# Fitting a nanobody to a Clostridium gasigenes restriction endonuclease

The target was a restriction endonuclease from Clostridium gasigenes, or possibly one domain of it. The site lay across strands, helices and loops, mixing hydrophobic and charged side chains. All structures and binding effects described here were computed, not measured.

Target sequence: MSGYEFEDFISKLFKKMGYSTSVTKRSGDQGIDVIVEKGDSKIGVQAKCYSGSVGNKAIQETVAGLRFYNCNKGLVVTNNYFTKSAVELAQINDIVLWDRTMLKQKINELF

Starting nanobody, numbered sequentially: QVQLVESGGGLVQAGGSLRLSCAASGFTIRLYSMAWYRQAPGKEREWVAAIESILDEPRYADSVKGRFTISRDNAKNTVYLQMNSLKPEDTAVYYCNVESSGGGGGGYDYWGQGTQVTVSA

Modelled complex:
């Protein structure tokens, strides 16, 4: 699954949950791939689809992207796992993480 | 440093109600999906309910839907399970768990010690 296909999939997942979504422009992207909105929540989502664990860089990019897009919540989603240091950094920066296990649970619940 | 402490279990007659609490320390429940599991004697541990971190949406196993309500109080860092219309088959040890995956080898690494719920006929 390509990075674009994964972003579209995540967008569709949130749409199925009843949220408004938009996919950000890929070129010139500010670390957020999908913006998810419902009520007063504006969630900046970074979607990582690759063979390795997701590290600190993804968290740092997400934090910057939340400020750029004026999001009040942040989420990093991957089809893989996060490094221990990424988990620690996400907690300090109030970023929610969905790894492969959580993503599979969400898919099973919605389909 | 992470600690989950369940309380509120006990002996109750069928048709009765109990409210379980899970007090968390060492992390903020706001950032994680929180879940309740249960294990009856001689059976595998089964998922009961969860409340999502980012969306705050509750989810329930079919066996408890309509009878149990999961909620959380972020200010008290506590998750609740309101159990109504209890049946003898609800008898189990109930466990609180951090369901949100954050890495480190599996997102369900933190469990409480459990609280016993016994429902008499």
């Amino acid at each position: 699954m390509s990075g674009y296909e994964f972003e579209d999939f995540i967008s569709k997942l949130f749409k199925k949950m009843g949220y408004s979504t938009s996919v950000t422009k890929r070129s010139g992207d500010q670390g957020i791939d999908v913006i998810v909105e419902k009520g007063d929540s504006k969630i900046g989502v970074q979607a990582k689809c690759y063979s390795g664990s997701v590290g600190n860089k993804a968290i740092q990019e997400t934090v910057a992207g939340l400020r750029f897009y004026n999001c009040n919540k942040g989420l990093v989603v991957t089809n893989n796992y996060f490094t221990k240091s990424a988990v620690e950094l996400a907690q300090i920066n109030d970023i929610v993480l969905w790894d492969r296990t959580m993503l599979k649970q969400k898919i099973n619940e919605l389909f | 440093q992470v600690q989950l402490v369940e309380s509120g279990g006990g002996l109750v007659q069928a048709g009765g109600s109990l409210r379980l609490s899970c007090a968390a320390s060492g992390f903020t429940i706001r950032l994680y999906s929180m879940a309740w599991y249960r294990q009856a004697p001689g059976k595998e541990r089964e998922w009961v309910a969860a409340i999502e971190s980012i969306l705050d949406e509750p989810r329930y196993a079919d066996s408890v839907k309509g009878r149990f309500t999961i909620s959380r109080d972020n200010a008290k860092n506590t998750v609740y399970l309101q159990m109504n219309s209890l049946k003898p088959e609800d008898t189990a040890v109930y466990y609180c768990n951090v369901e949100s995956s954050g890495g480190g080898g599996g997102g369900y690494d933190y469990w409480g010690q459990g609280t016993q719920v016994t429902v008499s006929a």

In the starting binder, CDR1 residues R30, L31 and Y32 engaged the patch around target Q91 and D94. In CDR2, I54 and L55 covered largely hydrophobic surface, while E52 and R59 paired with target K106 and E109. CDR3 reached target D99 and M102.

## Mutant 1: L31N and S101G

Binder L31 rested against target Q91 and D94, and binder S101 hydrogen-bonded to target D99. With L31N and S101G, predicted binding was worse, so the starting nanobody remained the working design. No reliable pose emerged to show which change was responsible.

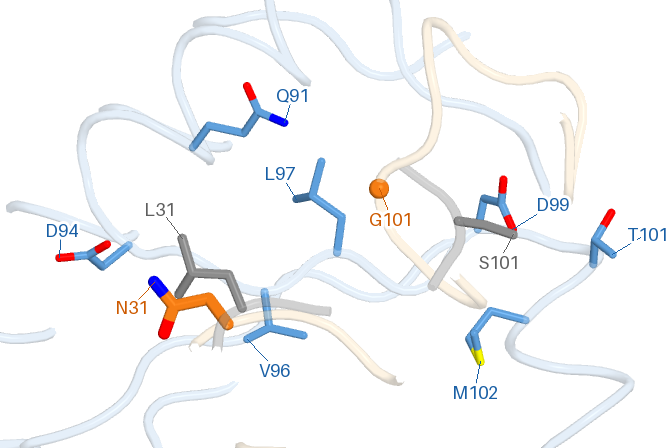
L31N and S101G near target Q91, D94 and D99, with old side chains gray, new ones orange and target residues blue. Dashes in these pictures mark polar contacts in a single prediction; some don't hold up in repeat predictions, and the text doesn't count them.

## Mutant 2: S101G and G103R

Here S101G was paired with an arginine at binder G103, which grazed target F82 and V87. Were these changes adopted, the target would be held about as tightly, by prediction, and neither was kept. Both new residues made only glancing contacts, suggesting that the serine's hydrogen bond was dispensable, unless the arginine compensated.

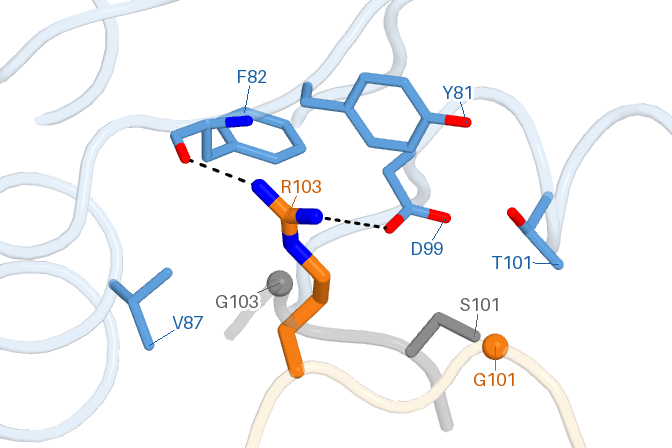
S101G and G103R near target Y81, V87 and D99, with the old binder laid onto the new pose.

## Mutant 3: L55F and G102W

Binder L55 sat against target F14, M17 and Y19, while binder G102 skimmed target F82, V87, L97 and D99. Predicted affinity for this doubly aromatic mutant went down, and it was dropped. Crowding at either position was plausible, but there was no dependable pose to check.

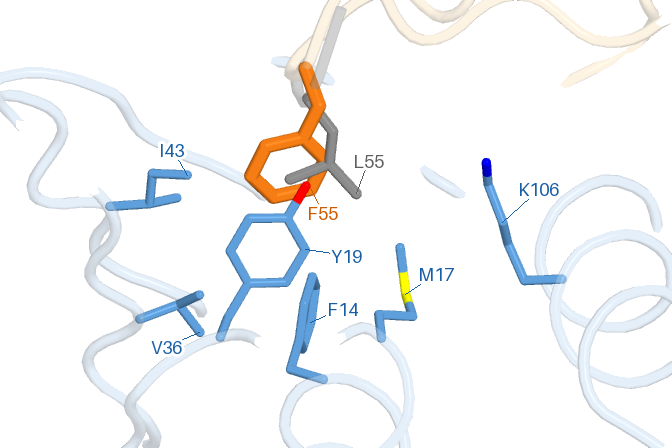
L55F beside target F14, M17 and Y19.

## Mutant 4: L31E and G102S

L31E put an acid where leucine had met target Q91 and D94, and G102S added a small side chain near target L97. The computed outcome was a loss of binding, and both were discarded. The pose was uncertain, though repulsion from target D94 may have contributed.

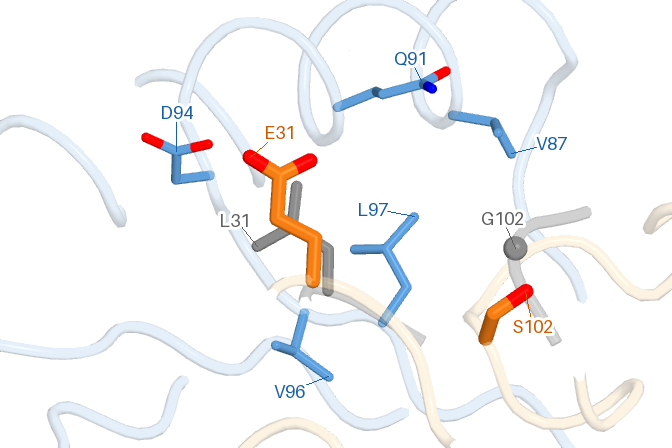
L31E and G102S near target Q91, D94 and L97.

## Mutant 5: I54W and E57Q

Binder I54 nestled among target I43, K73, V96 and W98, whereas binder E57 only brushed target Y19 and K38. For I54W with E57Q, the predicted consequence was weaker binding, leaving the working design unchanged. The binder could not be placed confidently; tryptophan may have been too large, or the charge lost near target K38 may have mattered.

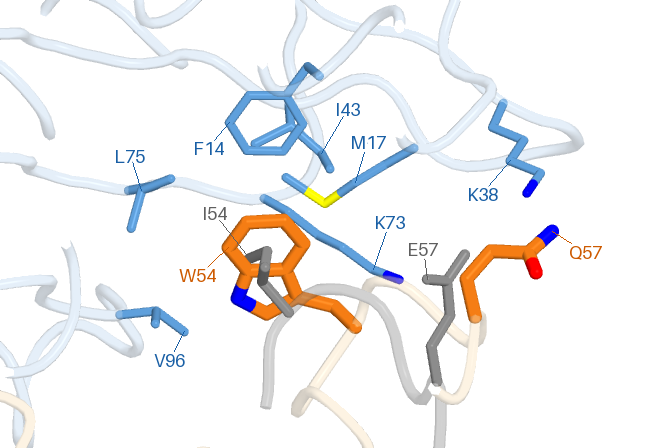
I54W and E57Q among target K38, I43, K73 and V96.

## Mutant 6: E52M and S53W

Binder E52 formed a salt bridge with target K106 but lay near the like-charged target E109, and binder S53 lightly touched target V96 and W98. According to the model, E52M with S53W likely had little effect on binding, and the pair was set aside. Methionine lay against target W98, M102 and K106, and tryptophan against target K73 and V96. The added packing perhaps offset the lost salt bridge.

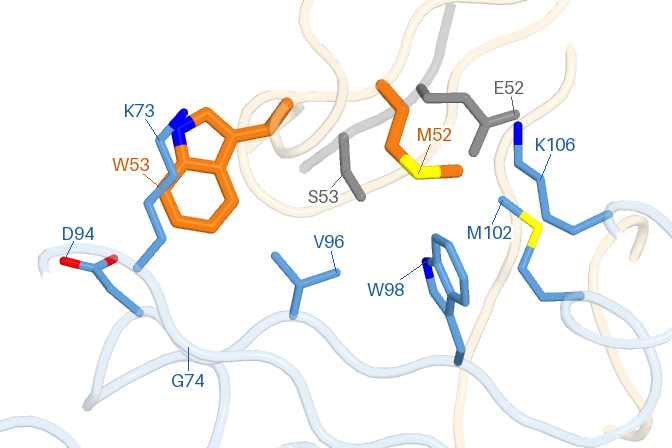
E52M and S53W beside target K73, V96, W98 and K106.

## Mutant 7: L31N and E52Y

These changes replaced the leucine on target Q91 and D94 and the glutamate paired with target K106. The upshot was poorer predicted binding, and neither was retained. Giving up nonpolar packing and a salt bridge together could explain it, although no trustworthy pose was available.

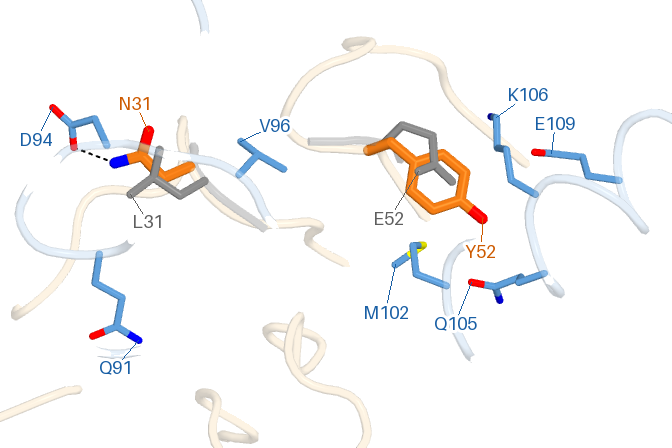
L31N and E52Y near target Q91, D94, K106 and E109.

## Mutant 8: F27I and L31F

Both changes fell in CDR1, where F27 had no steady target contact and L31 met target Q91 and D94. With both adopted, the model expected a weaker hold on the target, so they were rejected. The pose was unresolved; the ring might have fitted poorly at position 31, or F27I might have disturbed the loop's support.

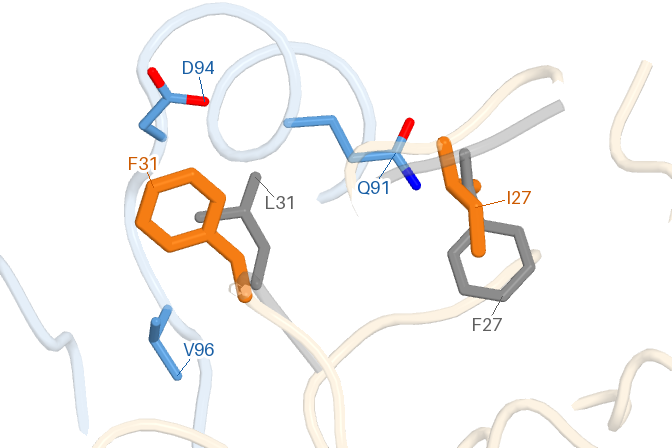
F27I and L31F with target Q91, D94 and V96.

## Mutant 9: S101V

This single change swapped the serine bonded to target D99 for a small, branched hydrophobic residue. Predicted affinity went up, and S101V entered the working design.

Valine packed against target F82, L97, D99 and M102, so this largely nonpolar spot probably favored filling over hydrogen bonding. The pose also shifted: binder I54 reached target L75, binder S33 hydrogen-bonded to target K106, and binder D56 gained a backbone hydrogen bond with target Y19.

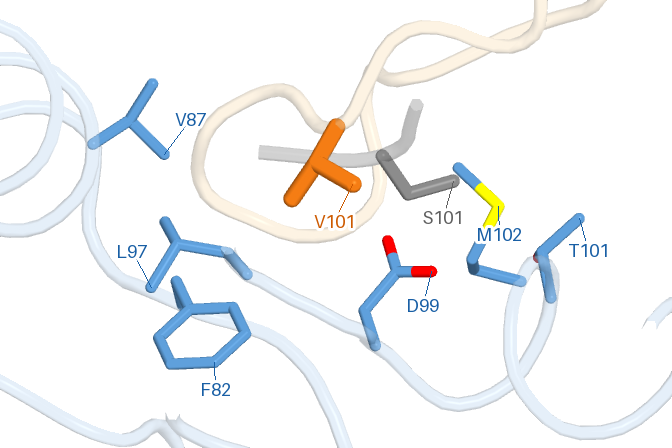
S101V among target F82, L97, D99 and M102.

## Mutant 10: G103D

Binder G103 now skimmed target F82, T83, K84 and V87. The modelled outcome of G103D was essentially unchanged binding, so glycine stayed. Aspartate leaned on target K84 without forming a salt bridge, perhaps gaining too little to repay its loss of surrounding water.

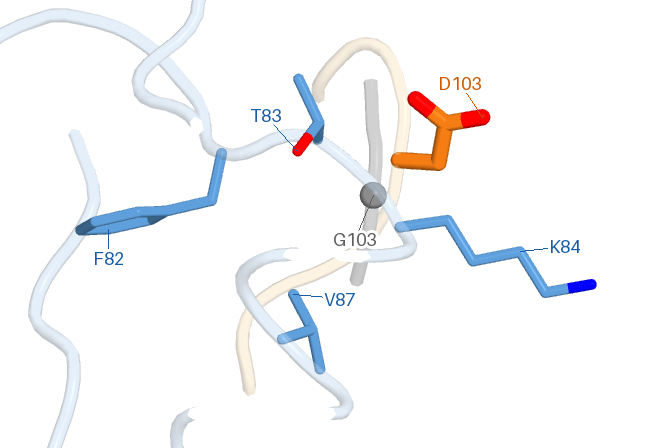
G103D beside target F82, T83, K84 and V87.

## Mutant 11: D56E and G105V

Binder D56 hydrogen-bonded with target Y19 and S41 and paired with target K73, while binder G105 grazed target Y81 and F82. For D56E with G105V, predicted binding held level, and neither was carried forward. Glutamate kept the hydrogen bonds and packed against target Y19, K38 and S41 but lost the salt bridge, possibly an even trade. Valine found no steady contact.

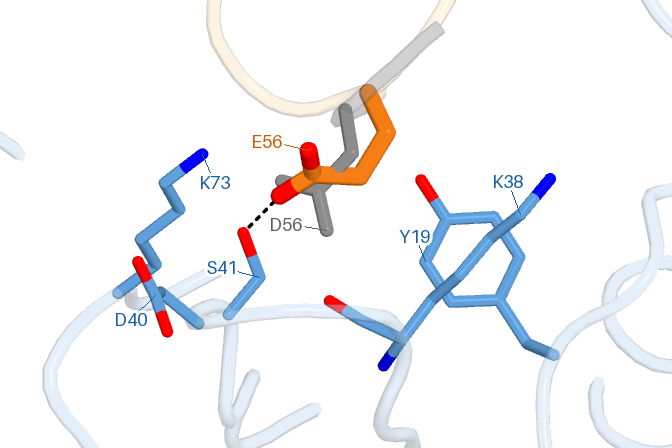
D56E near target Y19, K38, S41 and K73.

## Mutant 12: L55P and D56E

Binder L55 lay on target M17 and Y19, next to binder D56 and its salt bridge to target K73. From what the model said, L55P with D56E likely enhanced binding, and both joined the working design.

Proline kept the leucine's partners, and this time glutamate kept the salt bridge. Binder I54 gained contacts with target F14 and K106, and binder E99 hydrogen-bonded to target Q105, although binder Y32 and S33 lost hydrogen bonds and binder V101 eased off target F82. Since D56E had brought no gain alongside G105V, proline's stiffening of CDR2 was a plausible cause, but it was never tested alone.

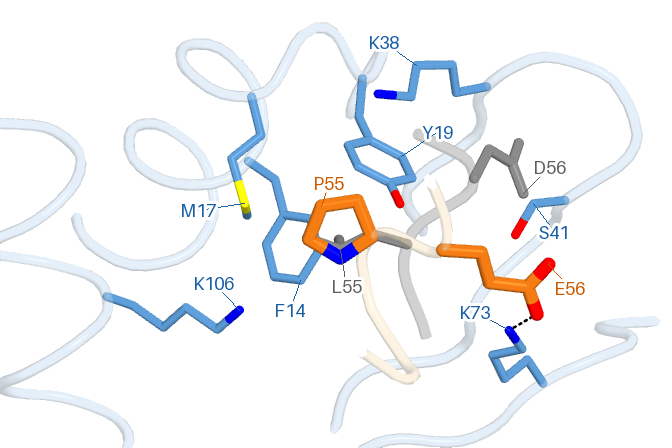
L55P and D56E near target F14, M17, Y19 and K73.

## Mutant 13: S53H and S100G

Binder S53 now made a backbone hydrogen bond with target K73, and binder S100 brushed target D99, T101 and M102. The verdict on S53H with S100G was better predicted binding, and both were kept.

Histidine preserved that bond and added packing against target K73 and V96, while glycine scarcely reached target M102. Binder R30 settled against target D94, and binder I54 lost its contacts with target W98 and K106. Either the ring's extra coverage or a freer CDR3 backbone could have helped.

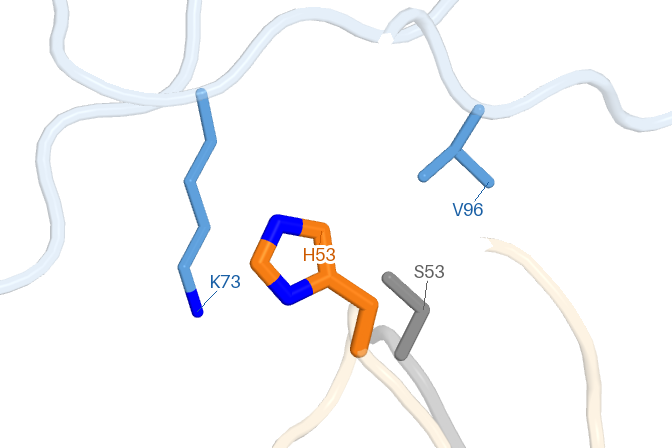
S53H beside target K73 and V96.

## Mutant 14: G104D and G106E

Binder G104 shared a backbone-to-backbone hydrogen bond with target F82, while binder G106 had no steady partner. With both acids in place, the target was predicted to be held more tightly, and this became the working design.

Aspartate retained the backbone bond and packed against target K84, and glutamate formed a salt bridge with the same lysine. Charge complementarity was the likely reason, though the two contributions could not be separated.

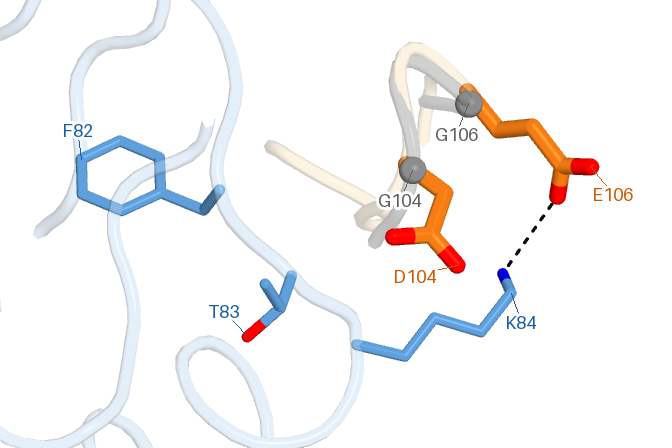
G104D and G106E beside target F82, T83 and K84.

## Mutant 15: S33D and P55W

By now binder S33 had no steady contact, and binder P55 rested on target M17. Predicted affinity for S33D with P55W fell sharply, and the mutant was dropped.

Aspartate paired with target K106, and tryptophan spread over target F14, M17, Y19 and W98. However, binder H53 lost its grip on target K73 and binder I54 left target F14, suggesting that the large ring displaced its neighbors.

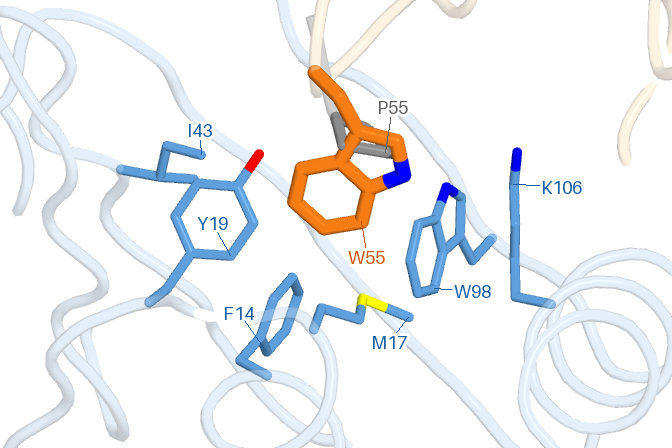
P55W among target F14, M17, Y19 and W98.

## Mutant 16: P55W and E56D

Tryptophan again replaced the proline on target M17, while E56D shortened the acid that reached target S41 and K73. The computed outcome was a large loss of binding, and neither change was kept. Tryptophan covered the same patch, but aspartate made no steady contact and binder L31 came off target I95. Both the bulk and the shorter reach may have hurt.

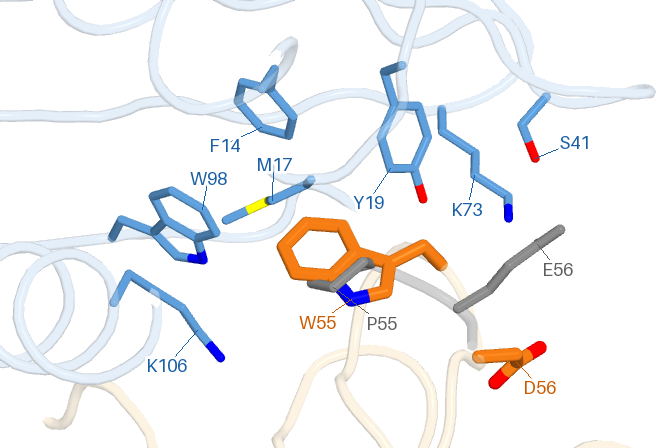
P55W and E56D near target M17, S41, K73 and W98.

## Mutant 17: H53S and P55W

H53S removed the ring lying against target K73 and V96, and P55W replaced the proline on target M17. The predicted consequence was far weaker binding, so the working design stood. Serine only grazed the histidine's partners, tryptophan met target F14, M17, W98 and K106, and binder L31 again lost target I95. Shared by all three steep losses, P55W was the likeliest cause, though never isolated.

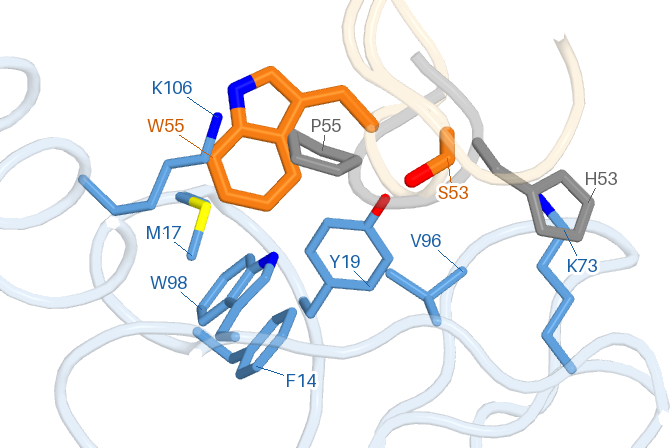
H53S and P55W near target F14, M17, K73 and V96.

## The best design and what the target favored

Mutant 14 was the best overall, with far better predicted binding than the start and a confidently modelled interface. It carried S53H, L55P, D56E, S100G, S101V, G104D and G106E.

Final sequence: QVQLVESGGGLVQAGGSLRLSCAASGFTIRLYSMAWYRQAPGKEREWVAAIEHIPEEPRYADSVKGRFTISRDNAKNTVYLQMNSLKPEDTAVYYCNVEGVGGDGEGYDYWGQGTQVTVSA

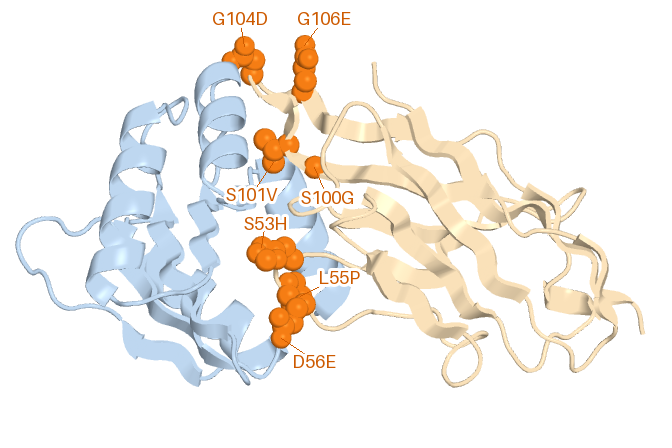
The final complex, with the target pale blue, the binder pale orange and side chains that differ from the start as orange spheres.

The predictions favored compact hydrophobic side chains at the heart of the interface: binder I54 against target F14, I43, L75 and V96, binder P55 on target M17, and binder V101 against target L97 and W98. Of the gains, only the valine's was established by a single change. Histidine suited binder position 53, against target K73 and V96, in company with glycine at 100.

Around that core, they favored complementary charges. Binder E52, E56, E57 and E106 paired with target K106, K73, K38 and K84 respectively, and binder R30 and R59 with target D94 and E109. Binder D104 lay against target K84 and bonded to the backbone of target F82.

They argued against large aromatics at binder positions 54 and especially 55, and against replacing binder L31, though all of that evidence came from paired changes. Covering more of the target with one side chain did not reliably improve predicted binding, particularly when other binder residues lost their contacts.